# Fitting a helical minibinder to the HicA toxin

This site on the toxin HicA, from the Parcubacteria group, poses a mixed chemical problem. Hydrophobic side chains lie among positive charges and exposed backbone groups, and covering the greasy parts risks stripping water from their polar neighbours.

Target sequence: MPKKLSNWVFRDVVGFLKAHGFGLHRVRGSEHFYKGVYGGEQRLVSVPFHGSKPIKPGTIKSIIVQSGIPETEWRADK

Starting binder, 80 residues: MTKQQRLEFLSDIIIRYQEGEASSEDIEILIRMLRELKARRPRYAREADELIEILRQGRELSDEEISRLNELIEEYVELQ

In silico complex, binder last:
Amino acid sequence: MPKKLSNWVFRDVVGFLKAHGFGLHRVRGSEHFYKGVYGGEQRLVSVPFHGSKPIKPGTIKSIIVQSGIPETEWRADK
Amino acid sequence: MTKQQRLEFLSDIIIRYQEGEASSEDIEILIRMLRELKARRPRYAREADELIEILRQGRELSDEEISRLNELIEEYVELQ
Repeated sequence: MPKKLSNWVFRDVVGFLKAHGFGLHRVRGSEHFYKGVYGGEQRLVSVPFHGSKPIKPGTIKSIIVQSGIPETEWRADK
Repeated sequence: MTKQQRLEFLSDIIIRYQEGEASSEDIEILIRMLRELKARRPRYAREADELIEILRQGRELSDEEISRLNELIEEYVELQ
């Protein structure tokens, strides 16, 4: 059953990125930049941290695009 | 430890702190880092002192305080 993305918090996003070999590259302000490789291409993903609040849906979509990891994988059961 | 590993280590502590999951040891690590940064980069002394006081109180950081603390851990890992 696909996982709902609308309630993802910072740790959900970071956990998924780390599971795909991404690592923390840089922190600037609230933005945590995760770097990794997907599909043979280097990716840089900016993930904002604002405490335990869910990440806004528009931000989730931007993160998915930056990662290069298909949305279906983000939604897939682990 | 690489610079990226040190950064991730400190960043994880800040995240645990805001989630209410930081141990007393976690908080002491942040305080020691801020004291070292203050000593080696006096321009950060005011920000470091303010953040140390908040960490000792154990209260939740505001978004602005998180941003400041993130900037300071970036500066700190560059010293190593």

The binder's first helix meets target Phe10, Arg11, Lys18, Phe49 and the strand around Leu24. Its fourth helix meets target Val27, Gly29 and Phe49.

Every complex here is a computer model, and every outcome is predicted, not measured. Each step makes one or two changes to the template, meaning the best design so far.

## Step 1: Y44V

Q: Binder Tyr44, in helix 3, has no lasting contact with the target. What does valine do here?

A: Predicted affinity is about the same, and the template stays. Valine also makes no consistent contact, which probably explains the indifference.

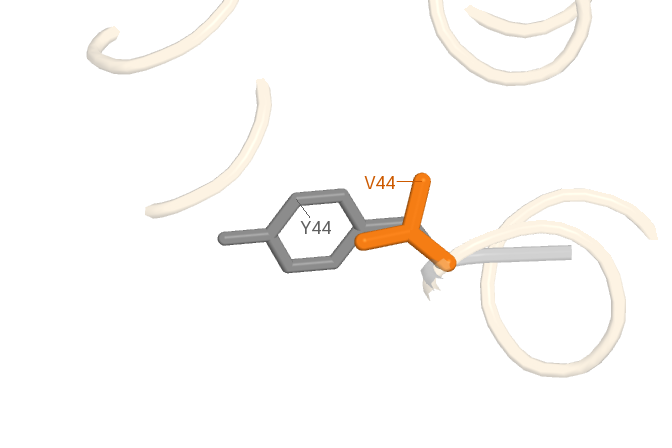
Y44V has no target residue near enough to draw; close-ups show old side chains in gray, new ones in orange and target residues in blue. Only one of the repeated predictions is pictured each time, with dashes for its possible hydrogen bonds; the text counts only contacts that most of the models share.

## Step 2: I15R and E19D

Q: In binder helix 1, Ile15 rests against target Phe10 and Phe49, while Glu19 forms a salt bridge with target Arg11. How do arginine and aspartate compare?

A: The calculation strongly disfavors the pair and finds no reliable placement. Arginine may bring charge into an aromatic patch, and the shorter aspartate may reach Arg11 poorly, but their effects cannot be separated.

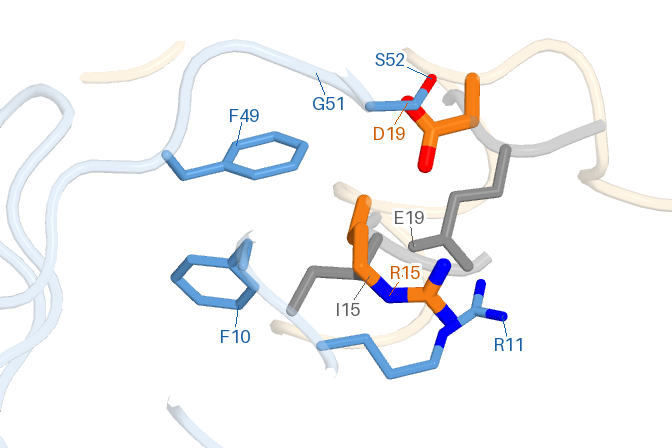
I15R and E19D with target Phe10, Arg11 and Phe49.

## Step 3: S67L

Q: Binder Ser67, in helix 4, lies against target loop residue Gly29. What happens with leucine?

A: Predicted affinity is far lower, and the binding arrangement becomes uncertain. Glycine lets a helix approach closely, so there may be no room for leucine.

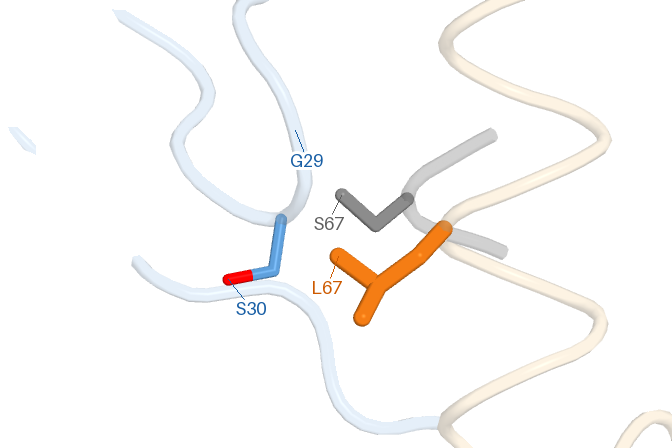
S67L with target Gly29 and Ser30.

## Step 4: S67E and N70Q

Q: Binder Ser67 touches target Gly29, while binder Asn70 hydrogen-bonds to that glycine's backbone and contacts target Val27. What if both side chains lengthen?

A: By the model, this design is much less likely to bind. No dependable geometry emerges. Glutamate could crowd the loop, glutamine could misplace the bonding amide, or both.

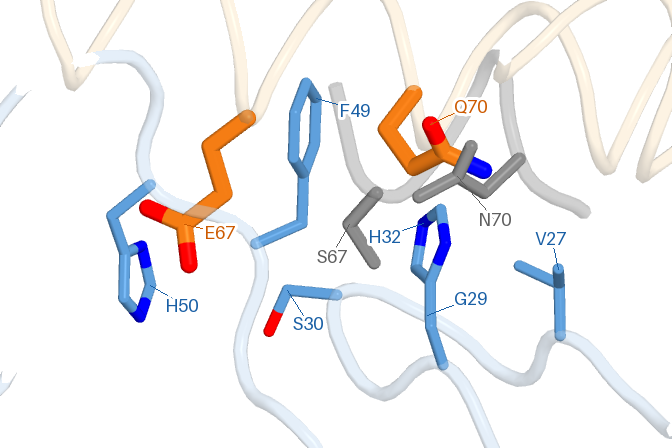
S67E and N70Q with target Val27, Gly29 and Ser30.

## Step 5: E19S and E74K

Q: Binder Glu19 pairs with target Arg11. Binder Glu74, in helix 4, touches target Val27 and hydrogen-bonds to its backbone. What follows from replacing both acids?

A: Predicted affinity falls sharply, and the contacts cannot be trusted. Serine cannot form a salt bridge, and lysine may be repelled by target Arg26, though neither change is tested alone.

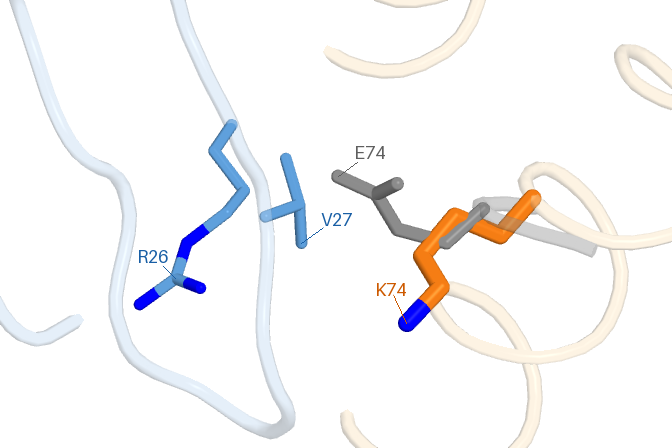
E74K with target Arg26 and Val27.

## Step 6: S67A

Q: Binder Ser67 sits against target Gly29. Does its hydroxyl matter?

A: The calculation has no clear preference, so the template keeps serine. Alanine preserves the Gly29 contact. Taken with the leucine result, this suggests that small size matters more than the hydroxyl.

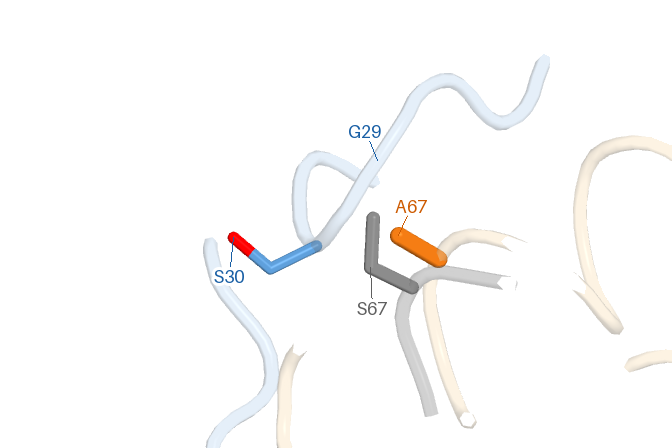
S67A with target Gly29 and Ser30.

## Step 7: D63F

Q: Binder Asp63, in helix 4, only grazes target His50. How does phenylalanine fare?

A: It is strongly disfavored by the calculation, which cannot place the binder reliably. Despite its light contact, a small polar residue may suit this loop better than a hydrophobic ring.

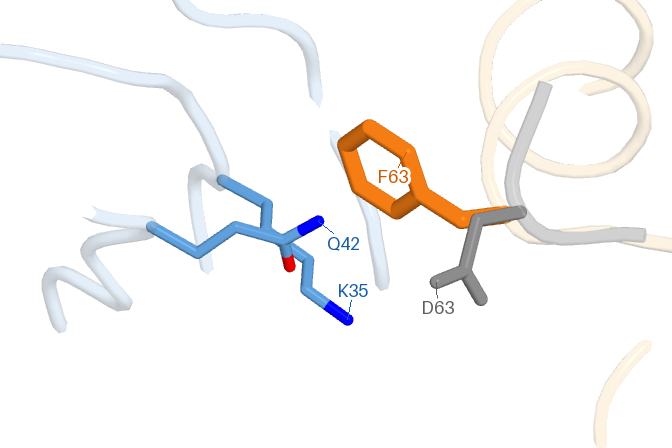
D63F with target Lys35 and Gln42, the template overlaid on the new pose.

## Step 8: E74V

Q: Binder Glu74 both touches target Val27 and bonds to its backbone. What does valine bring?

A: Predicted affinity is lower, with no well-defined complex. Valine's side chain cannot hydrogen-bond, so losing the backbone bond is a plausible cause.

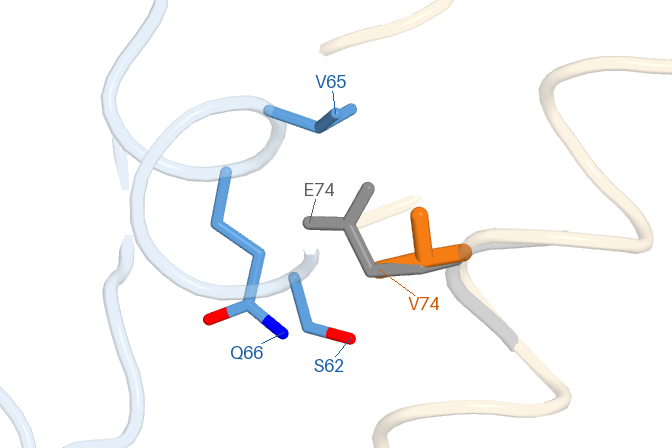
E74V with target Ser62, Val65 and Gln66, the template overlaid on the new pose.

## Step 9: D63Y

Q: Binder Asp63 brushes target His50. What happens with tyrosine?

A: The model rates the design less likely to bind. Tyrosine lies against target Ser30 and His50, but the added contact apparently fails to make up for replacing a small, charged side chain.

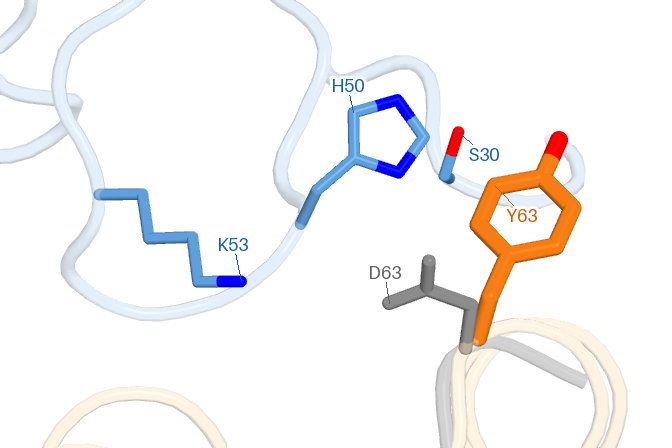
D63Y with target Ser30, His50 and Lys53.

## Step 10: E74Q

Q: Binder Glu74 contacts target Val27 and hydrogen-bonds to its backbone. What if the acid becomes an amide?

A: Predicted affinity is higher, and E74Q enters the template. Glutamine keeps the backbone bond, although its packing against Val27 is lost, as is the hydrogen bond from binder Ser11 to target His32. A neutral amide may cost less to remove from water than a charged group, while offering bonding that valine lacks.

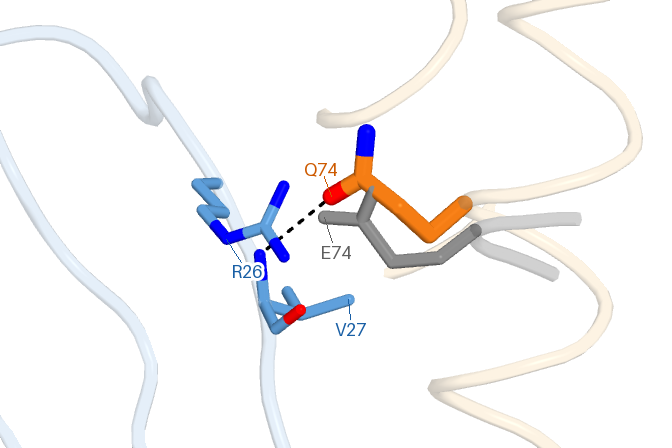
E74Q with target Arg26 and Val27.

## Step 11: D63L

Q: Binder Asp63 still makes only glancing contact with target His50. How does leucine compare?

A: Predicted affinity is much lower, and the binder's position is unresolved. Phenylalanine, tyrosine and leucine all add bulk and remove a negative charge, and either effect could explain their results.

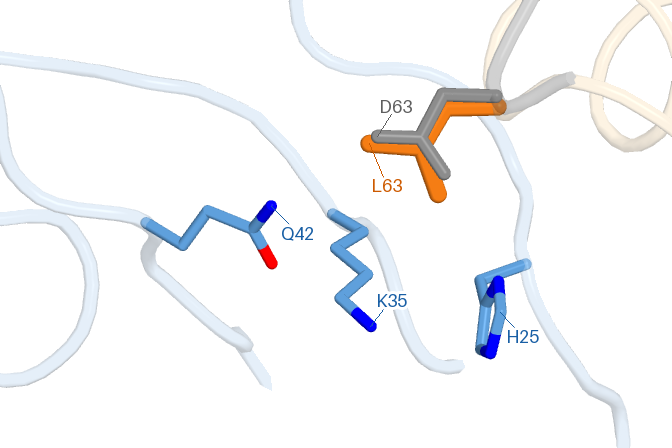
D63L with target His25, Lys35 and Gln42, the template overlaid on the new pose.

## Step 12: E8Q

Q: Binder Glu8, in helix 1, touches target Leu24 and forms a salt bridge with target Lys18. What does an amide do here?

A: The calculation heavily disfavors it and yields no trustworthy arrangement. Glutamine keeps the size but loses the charge, which points to the salt bridge as important. The same swap can thus have opposite effects beside a backbone and beside a lysine.

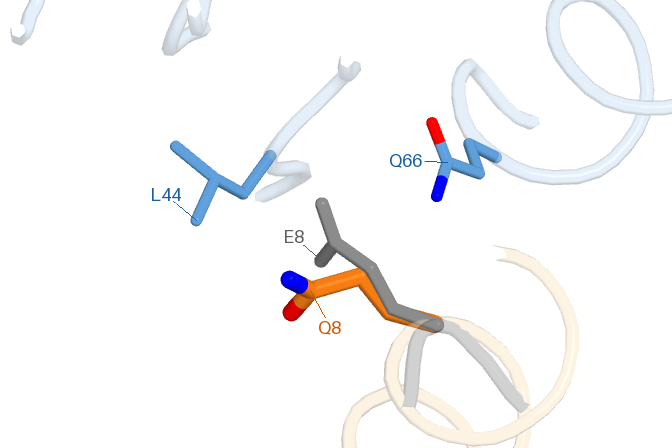
E8Q with target Leu44 and Gln66, the template overlaid on the new pose.

## Step 13: E71N

Q: Binder Glu71, in helix 4, has no regular partner on the target. What happens with asparagine?

A: By the model, binding becomes more likely, and E71N joins the template. Asparagine hydrogen-bonds to the backbone of target Gly29, probably helping to secure the loop. Elsewhere, binder Leu7 and Glu19 gain packing against target Val27 and Arg11 respectively, while binder Asp12 loses its salt bridge to target Lys18.

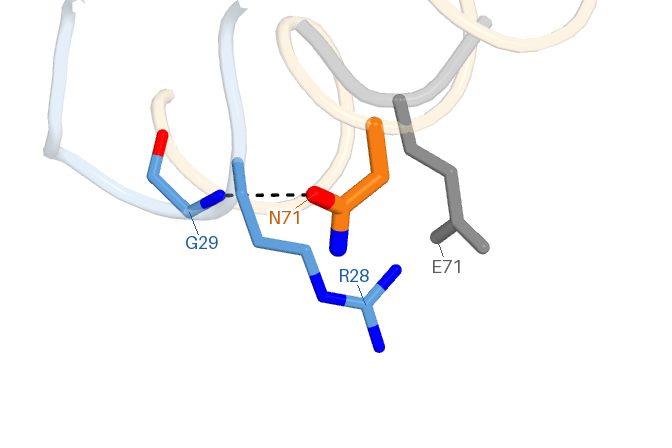
E71N with target Arg28 and Gly29.

## Step 14: E8W

Q: Binder Glu8 pairs with target Lys18 and leans on target Leu24. How does tryptophan fare?

A: Predicted affinity is far lower. The ring contacts target Val14, Lys18 and Leu24, and target Arg11 trades a salt bridge with binder Glu21 for one with binder Asp12. As with glutamine, the missing charge pair with Lys18 is the likely cost.

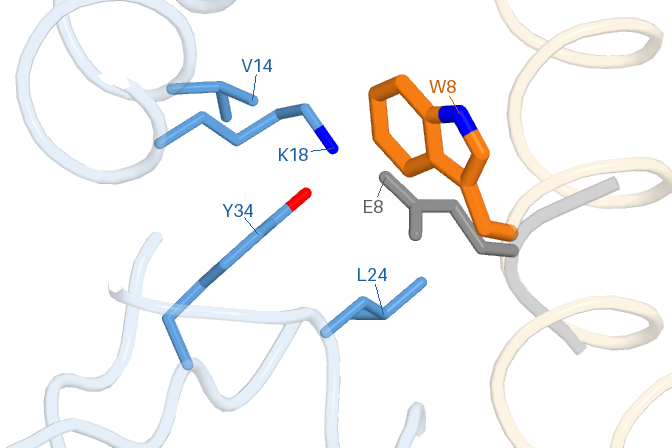
E8W with target Val14, Lys18, Leu24 and Tyr34.

## Step 15: I15E

Q: Binder Ile15 nestles against target Phe10 and Phe49. What does glutamate do there?

A: The design is far less likely to bind, by the model, and has no settled placement. Burying a carboxylate against these rings probably sacrifices hydration along with hydrophobic contact.

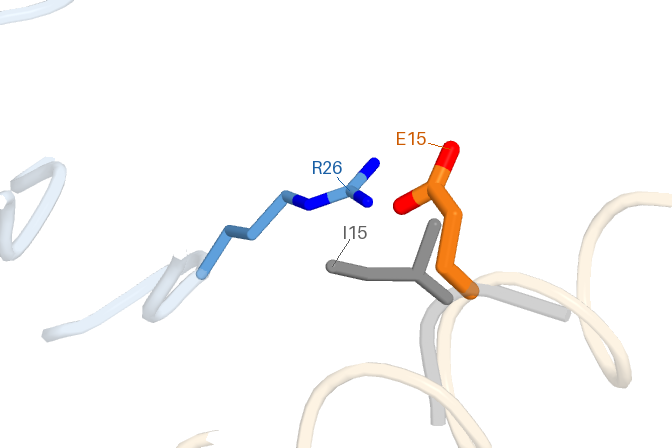
I15E with target Arg26, the template overlaid on the new pose.

## Step 16: N70D and E78P

Q: Binder Asn70 touches target Val27 and bonds to the target's Gly29 backbone. Binder Glu78, late in helix 4, skims target Arg26. What do aspartate and proline do together?

A: The pair is strongly disfavored by the calculation. The binder shifts, and its Asp70 forms a salt bridge with Arg26 and bonds to the Val27 backbone instead, while proline makes no persistent contact.

Binder Leu7 loses target Arg26 and Val27, and binder Ile15 trades target Phe49 for His32. Binder Gln18 and Glu19 pick up target His32 and Phe49 respectively. The new charge may pull the binder out of register, or proline may distort the helix.

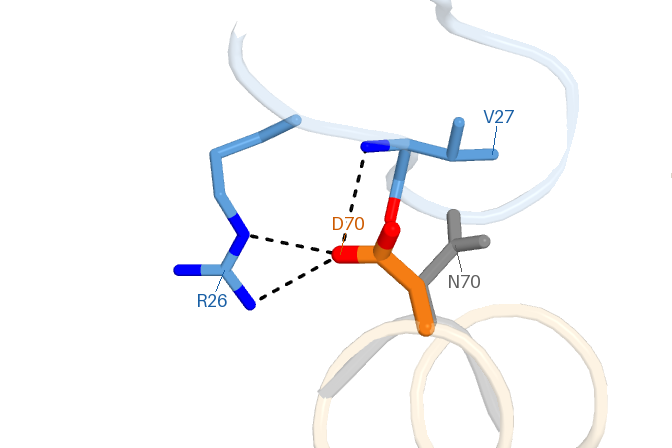
N70D with target Arg26 and Val27, the template overlaid on the new pose.

## Step 17: Q18G and S67A

Q: Binder Gln18, in helix 1, rests on target Phe49. Binder Ser67 touches target Gly29 and now bonds to the target's Ser30 backbone. What if both shrink?

A: Predicted affinity is higher, and both changes are kept. Glycine lightly brushes target Phe49, Gly51 and Ser52, and alanine retains Gly29 without the Ser30 bond. Binder Glu19 gains contact with Phe49, perhaps because it has more room. S67A alone makes little difference on an earlier template, which hints at a role for Q18G without isolating it.

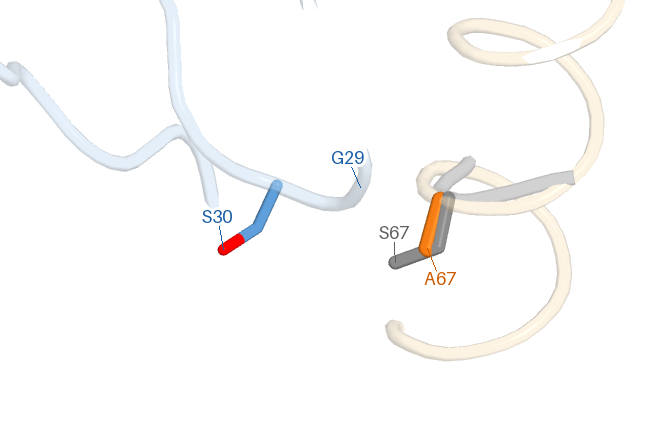
S67A with target Gly29 and Ser30.

## What this target wants

The best design carries Q18G, S67A, E71N and E74Q. Its predicted affinity is far higher than the starting binder's, and its interface is modelled with confidence.

Final sequence: MTKQQRLEFLSDIIIRYGEGEASSEDIEILIRMLRELKARRPRYAREADELIEILRQGRELSDEEIARLNNLIQEYVELQ

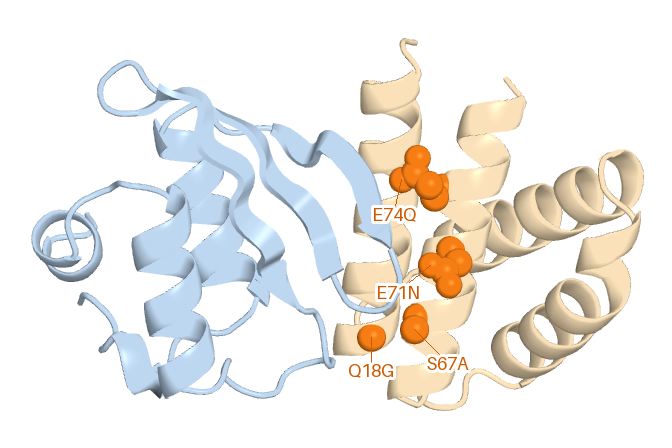
The final complex, with the target pale blue, the binder pale orange and side chains that differ from the start as orange spheres.

On binder helix 1, the predictions favor hydrophobic residues alongside acids. Leu7 covers target Leu24, Arg26 and Val27, and Ile15 covers target Phe10 and Phe49. Binder Glu8 pairs with target Lys18, and binder Glu19 with target Arg11, though the latter pair is never tested alone. Glycine at binder position 18 is favored in company with Ala67.

On binder helix 4, they favor neutral amides that bond to the target's backbone: Asn70 and Asn71 to Gly29, and Gln74 to Val27. Binder Ile66 and Ile73 add hydrophobic contact with target Phe49 and Val27. Position 67 is best kept small, and binder Asp63 ends up hydrogen-bonded to target His50.

The predictions argue against bulk at binder positions 63 and 67, charge at 15, loss of the acid at 8, and a side chain that cannot hydrogen-bond at 74.